# Substitutions in a minibinder against a DUF1697 protein

The target is a DUF1697 domain-containing protein from Nocardioides piscis.

Target sequence: MTTHVAFLRAINLGAKRKFPKDAIKAACEAAGFSDVETYINTGNVRVTSTLRSRAKVETRLEEAFSQAAGFEVPTIAFSQSELAAVGDDAEELHAERELARHYVLLLKEDPRDAAAIEALSTDEHRAVVRNRACHLLLGPSYEQGGVDPLRVEKLLGVATNRNYTVISTLVKKWC

Starting minibinder, 69 residues: MKITDELLEELFENAKEEGAKDEKDYLDQVRIFLTEVLQGGDPEEIKEYLKNEDEVSKRIEKFVKKKLQ

Predicted structure:
């Protein structure tokens, strides 16, 4: 039995994309997953199965979510150890300097050109790519530039954002 | 796709669920969630958003400021 954490992209972001926590849990259970737990409405779920491949877990979840929700739900899965590594990176980066905001963009695939993404960094805005996550580290005086994934969409691929505190919480709860 | 007040309200509530703390945090998170909606949409909607990006940003800013009054 293996445990994975999955992040659902772009749910509960409009009347036509409603997918509440109870429906997410029911969809996972109907697909044969056990020990299902959700956290807040932004689409965070823990699942357990006999599947050993993250890609197989992710595909099975996407199929289940599409069927239950009635729309495509891009889903990004991490093993417990993969998400713990993201959490360790986040904690290290969060502590290196004073930040006003720390966002974690979870990536479905490794980016083709992490250096190009990191080159977008400025004195007040760092982008750090590690372990299928892009950390956006915004300093206290950040007034310019944007956390706009559409500017870097070709570099990021399929991604979804979680706040640092959500990532920290999920690692503590589920890893 | 139309950026309605109803959509902005939901983006704001999701930012709140993520722990948004102040106006700048809400502005960033609402913009990020809006782009996630657009990334899954019609390429023509993405092009329209990019052509009107300044106007969209001003609308988001006005909405967030009003919500935080």
């Amino acid at each position: 039995m293996t445990t994975h954490v999955a992040f659902l992209r772009a749910i509960n972001l409009g009347a036509k994309r409603k997918f509440p926590k109870d429906a997410i849990k029911a969809a996972c259970e109907a697909a044969g997953f056990s020990d299902v737990e959700t956290y807040i409405n932004t689409g965070n779920v823990r699942v357990t199965s006999t599947l050993r491949s993250r890609a197989k877990v992710e595909t099975r979840l996407e199929e289940a979510f599409s069927q239950a929700a009635g729309f495509e739900v891009p889903t990004i899965a991490f093993s417990q150890s993969e998400l713990a590594a993201v959490g360790d990176d986040a904690e290290e980066l969060h502590a290196e300097r004073e930040l006003a905001r720390h966002y974690v963009l979870l990536l479905k695939e490794d980016p083709r050109d992490a250096a190009a993404i990191e080159a977008l960094s400025t004195d007040e805005h760092r982008a750090v790519v590690r372990n299928r996550a892009c950390h956006l580290l915004l300093g206290p005086s950040y007034e310019q530039g944007g956390v706009d994934p559409l500017r870097v969409e070709k570099l990021l691929g399929v991604a979804t954002n979680r706040n640092y505190t959500v990532i920290s919480t999920l690692v503590k709860k589920w890893c | 796709m139309k950026i309605t007040d109803e959509l902005l309200e939901e983006l704001f509530e999701n930012a709140k669920e993520e722990g948004a703390k102040d106006e700048k945090d809400y502005l960033d998170q609402v913009r990020i969630f809006l782009t996630e909606v657009l990334q899954g949409g019609d390429p023509e909607e993405i092009k329209e958003y990019l052509k009107n990006e300044d106007e969209v940003s001003k609308r988001i800013e006005k909405f967030v400021k009003k919500k935080l009054q």

Every structure and outcome here comes from computational prediction, not from an experiment.

## Step 1: Glu10Gln + Arg31Asn

The binder's Glu10, in helix 1, hydrogen-bonds to the backbone of target Gly14 and forms a salt bridge with target Lys18. Arg31, in helix 2, only grazes target Val147.

The change decreases predicted affinity, so the starting design remains the running best. Gln10 still rests on Gly14 but loses both polar interactions, Asn31 settles against Val147, and the binder shifts. The cost could come from either substitution.

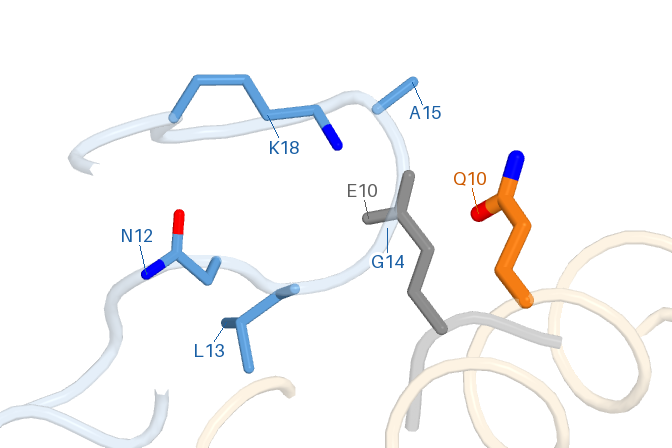
Glu10Gln beside target Leu13, Gly14 and Lys18, with the old side chain gray, the new one orange and target residues blue. These views use one predicted model apiece and draw its polar contacts as dashes; a bond that most other predictions lack is treated as absent in the text.

## Step 2: Glu18Gln + Gln39Lys

Glu18, in helix 1, lies against target Thr42 and Arg162, hydrogen-bonding to Thr42 and the Asn163 backbone. Gln39, in helix 2, hydrogen-bonds to target Arg9 and touches Leu150 and Glu153.

The pair raises modelled affinity and becomes the running best. Gln18 gives up the Thr42 hydrogen bond but extends its packing to target Val166, while Lys39 forms a salt bridge with Glu153. A neutral amide may suit the partly nonpolar site, and the new charge pair may also help.

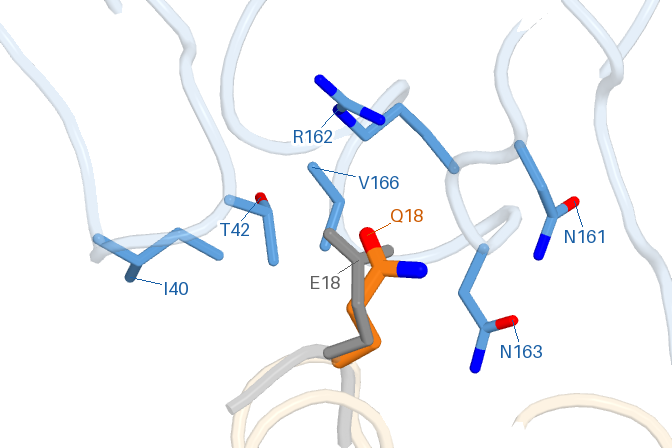
Glu18Gln among target Thr42, Arg162, Asn163 and Val166.

## Step 3: Asp25Glu + Leu27Val

Both positions are in helix 2. Asp25 leans on target Arg101 and hydrogen-bonds to Tyr103 through both side chain and backbone. Leu27 has no consistent target contact.

Predicted affinity falls sharply. Glu25 keeps Arg101 but loses both bonds to Tyr103, and Val27 just brushes target Gln144. The extra methylene probably carries the carboxylate past its partner.

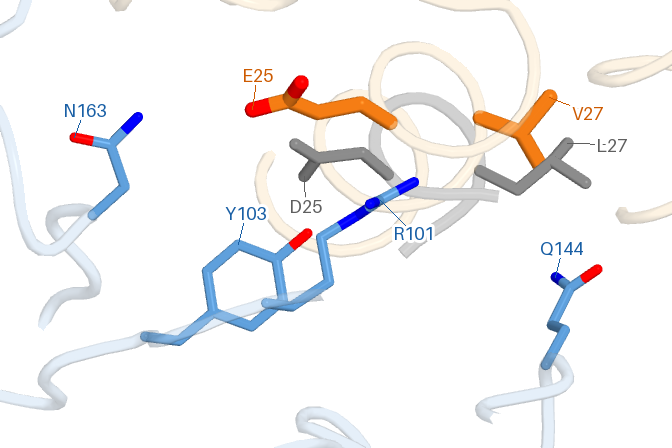
Asp25Glu and Leu27Val with target Arg101, Tyr103 and Gln144.

## Step 4: Gln18Arg + Lys39Asn

Gln18 nestles among target Thr42, Arg162 and Val166, its backbone bonded to Asn163. Lys39 pairs with target Glu153.

This variant is expected to bind far less tightly than the running best. Arg18 loses that packing and brings a positive charge close to Arg162, Asn39 touches Glu153 without a salt bridge, and the binder moves. Both electrostatic changes look unfavorable.

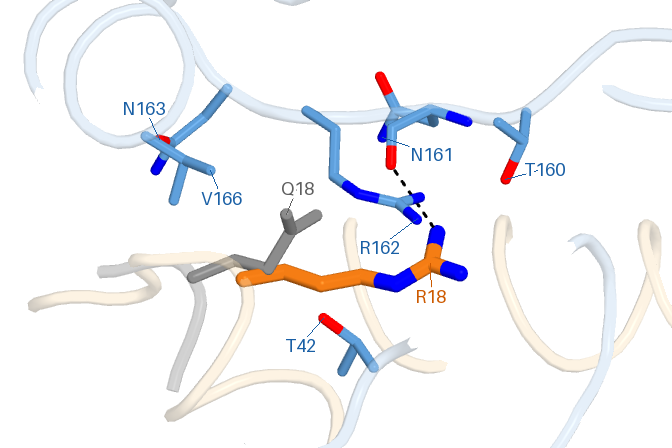
Gln18Arg near target Thr42, Arg162 and Val166.

## Step 5: Gln18Lys + Leu27Trp

Gln18 again starts in its site beside target Arg162, and Leu27 is still free of lasting target contacts.

The model suggests that the pair severely hinders recognition. No reliable binding arrangement emerges, so there are no contacts to interpret. Another cation near Arg162 is a plausible cause, although the bulky tryptophan could contribute.

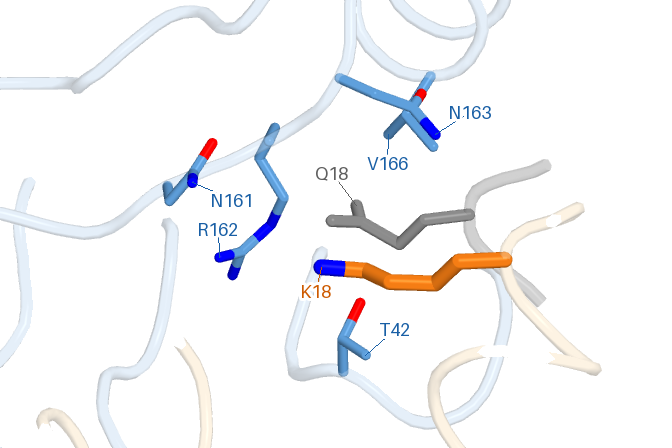
Gln18Lys with target Thr42, Arg162 and Asn163.

## Step 6: Glu10Ser + Gly40Glu

Glu10 engages target Gly14 and Lys18. Gly40, in helix 2, makes no steady contact.

Predicted affinity increases, and both substitutions carry forward. Ser10 keeps the Gly14 hydrogen bond and packs against target Leu13. Glu40 forms a salt bridge with target Arg9 and reaches Arg17 and Pro74. An acid at this basic patch is an appealing explanation, though serine may share the credit. The Lys18 salt bridge appears dispensable.

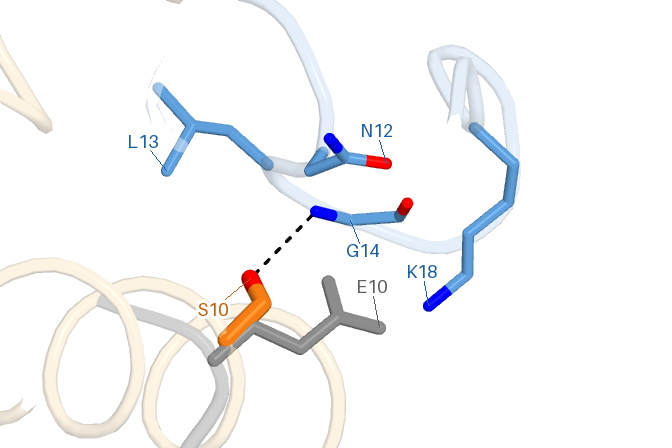
Glu10Ser beside target Leu13, Gly14 and Lys18.

## Step 7: Arg31Gln + Glu40Leu

In the running best, Arg31 touches target Gln144 and pairs with Asp148, while Glu40 pairs with target Arg9.

Against that baseline, computed affinity is lower. Gln31 scarcely reaches target Leu150, and Leu40 rests on target Ala10 and Pro74. Two salt bridges disappear together, and the nonpolar packing apparently does not compensate.

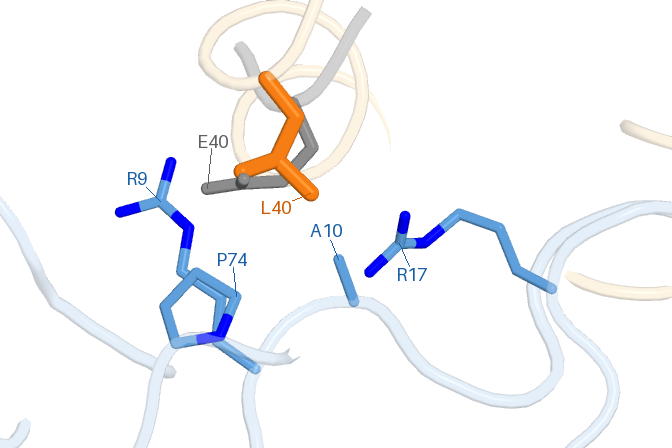
Glu40Leu among target Arg9, Ala10, Arg17 and Pro74.

## Step 8: Gln18Ser + Glu36Asp

Gln18 fills the space by target Thr42, Arg162 and Val166. Glu36, in helix 2, packs against target Arg9 and Thr160 and hydrogen-bonds to Thr160 and the Asn161 backbone.

Modelled affinity drops steeply. Ser18 retains only its backbone bond to target Asn163, and Asp36 merely touches target Ala10. Both side chains seem too short for their partners, even though aspartate preserves the charge.

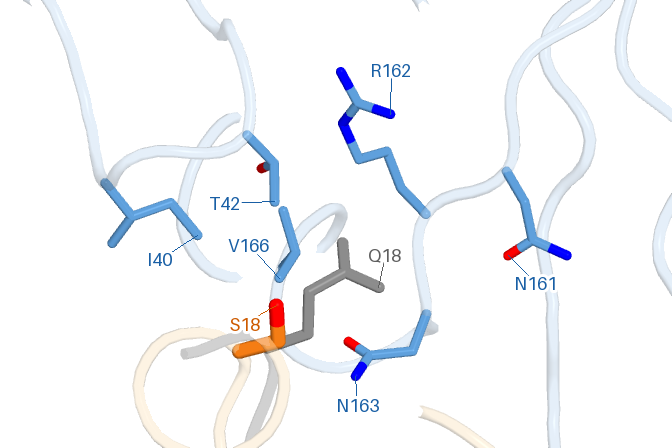
Gln18Ser with target Thr42, Arg162, Asn163 and Val166.

## Step 9: Asn14Ile + Tyr49Glu

Asn14, in helix 1, hydrogen-bonds to the backbone of target Asn12 and contacts Leu13 and Thr42. Tyr49, in helix 3, lies on target Leu150.

The variant is predicted to bind about as tightly as the running best, which stays in place. Ile14 trades the hydrogen bond for added packing on target Asn41, and Glu49 loses touch with the target. Either the lost interactions matter little or the effects cancel.

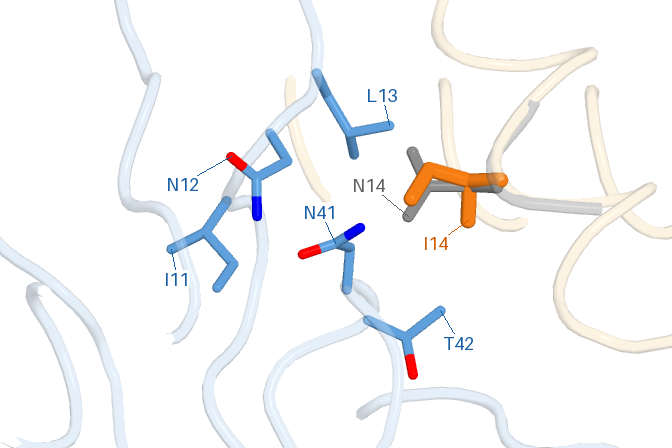
Asn14Ile among target Asn12, Leu13, Asn41 and Thr42.

## Step 10: Glu17Ser + Glu36Arg

Glu17, in helix 1, packs on target Asn41 and hydrogen-bonds to its backbone. Glu36 holds target Thr160 and Asn161, next to Arg9.

Predicted recognition suffers badly, and the model cannot place the binder with confidence. Arginine at 36 would replace a hydrogen-bond acceptor with a cation beside Arg9, a likely problem, but shortening Glu17 may also hurt.

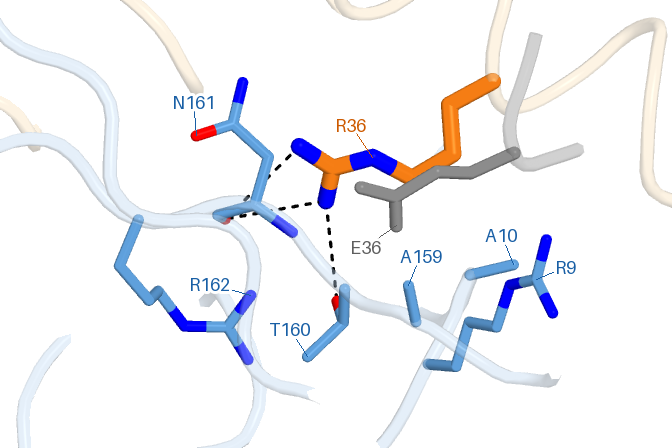
Glu36Arg near target Arg9, Thr160 and Asn161.

## Step 11: Gln18Tyr + Gln29Asn

Gln18 sits between target Thr42 and Arg162, and Gln29, in helix 2, rests on target Tyr103.

The change greatly decreases predicted affinity, again leaving no trustworthy complex. A rigid ring may not fit where glutamine does, and Asn29 may fall short of Tyr103, but neither idea can be checked against contacts.

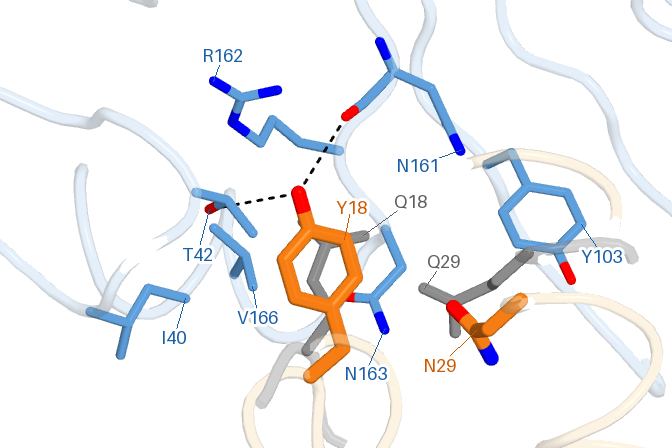
Gln18Tyr and Gln29Asn with target Thr42, Tyr103 and Arg162.

## Step 12: Gln18Phe + Ser57His

Gln18 has its usual partners, target Thr42, Arg162, Asn163 and Val166. Ser57, in helix 3, only skims target Gln144.

Modelled affinity ends up far below the baseline. Phe18 keeps Thr42 and the backbone bond to Asn163 but loses Arg162 and Val166, and His57 makes no stable contact. Since position 57 is peripheral, poor fit of the ring is the likelier cause.

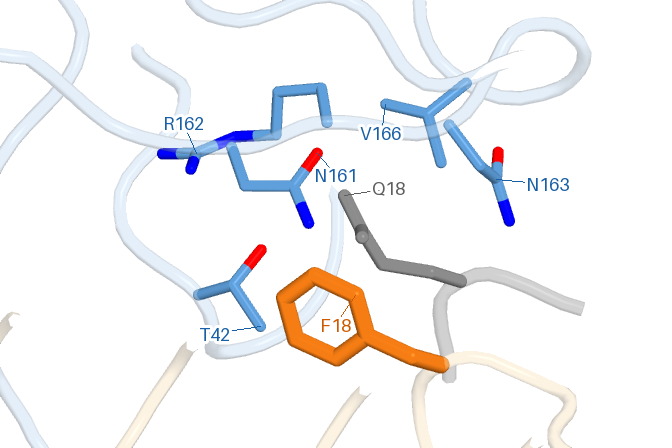
Gln18Phe among target Thr42, Arg162, Asn163 and Val166.

## Step 13: Lys24Glu + Val37Tyr

Lys24, in helix 2, lies against target Arg101 and Tyr142 and hydrogen-bonds to the Pro140 backbone. Val37, further along that helix, touches target Leu13.

Predicted affinity rises, making this the running best. Glu24 forms a salt bridge with Arg101, and Tyr37 keeps Leu13 while reaching target Arg17. Charge complementarity and broader packing could both contribute. The gain comes even though binder Arg31 loses its salt bridge to target Asp148.

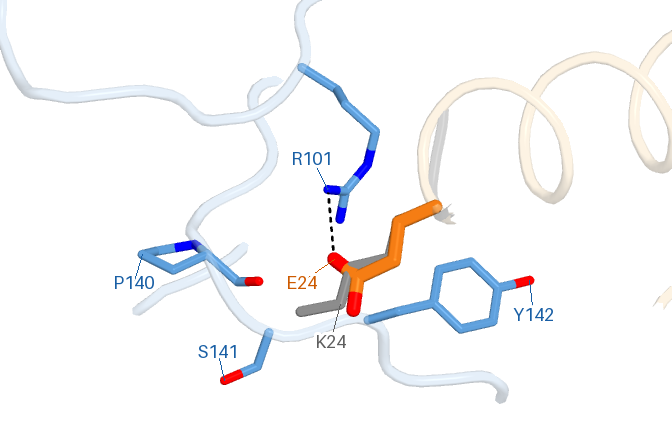
Lys24Glu beside target Arg101, Pro140 and Tyr142.

## Step 14: Leu11Ala + Leu27Val

Leu11, in helix 1, packs against target Leu13. Leu27 has no persistent partner on the target.

This variant is expected to bind much less tightly. Neither new residue holds a target contact, and binder Asn14 loses its grip on Asn12 and Leu13. Trimming Leu11 probably removes hydrophobic support for that target loop.

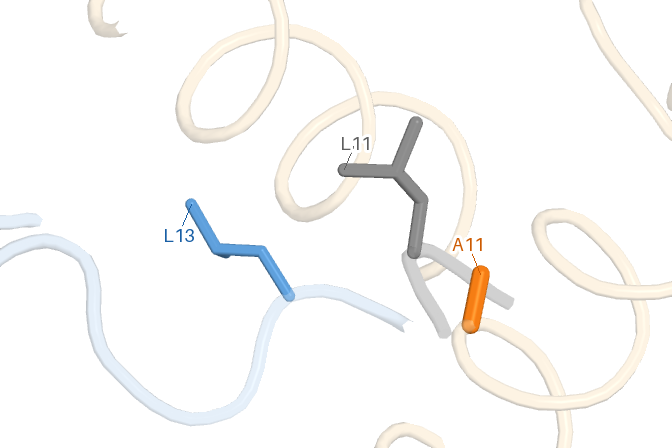
Leu11Ala next to target Leu13.

## Step 15: Asn14Ile + Leu27Val

Asn14 contacts target Asn12, Leu13 and Thr42, while Leu27 remains without a steady contact.

The model suggests that recognition is essentially unaffected, and the running best stands. Ile14 again exchanges its hydrogen bond for packing on target Asn41, and Val27 stays clear of the target. Valine therefore looks tolerated, which points to Asp25Glu and Leu11Ala as the likely causes of the losses in steps 3 and 14.

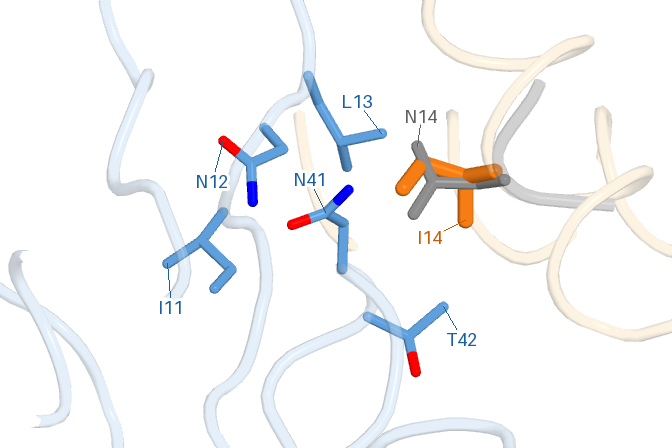
Asn14Ile with target Asn12, Leu13, Asn41 and Thr42.

## The final design

The best design overall comes from step 13 and carries Glu10Ser + Glu18Gln + Lys24Glu + Val37Tyr + Gln39Lys + Gly40Glu. Its interface is confidently modelled, and its predicted binding is far better than that of the starting design.

Final sequence: MKITDELLESLFENAKEQGAKDEEDYLDQVRIFLTEYLKEGDPEEIKEYLKNEDEVSKRIEKFVKKKLQ

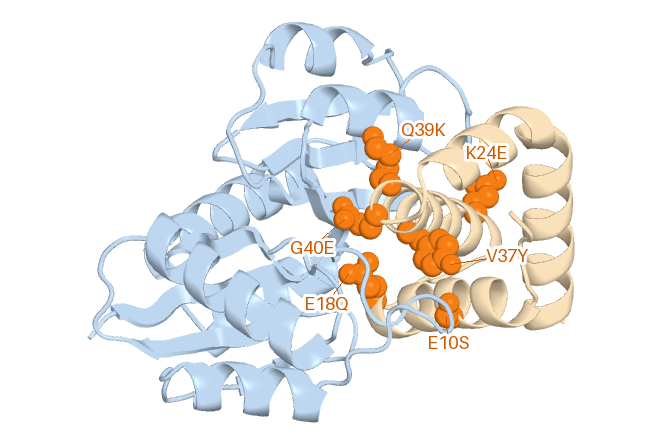
The whole final complex, with the target pale blue, the binder pale orange and the side chains that differ from the start as orange spheres.

## What this target wants from a binder

Because substitutions came in pairs, preferences at single positions are inferences. The predictions favor binder acids facing the target's arginines: Glu24 and Asp28 at Arg101, and Glu40 at Arg9. Reach seems as important as charge, with aspartate preferred at 25 for target Tyr103 and glutamate at 36 for target Thr160 and Asn161.

At binder position 18, they favor glutamine, neutral and long enough to span target Thr42, Arg162 and Val166. Target Leu13 is best surrounded by nonpolar side chains such as binder Leu11, Phe33 and Tyr37, with Ser10 bonding to the adjacent backbone. Binder position 14 appears to accept asparagine or isoleucine. Lys39 is compatible with target Glu153, although their salt bridge is absent from the final model.

The changes to avoid, on these predictions, are positive, aromatic or very short side chains at 18, a shorter or positive residue at 36, a longer acid at 25, and alanine at 11.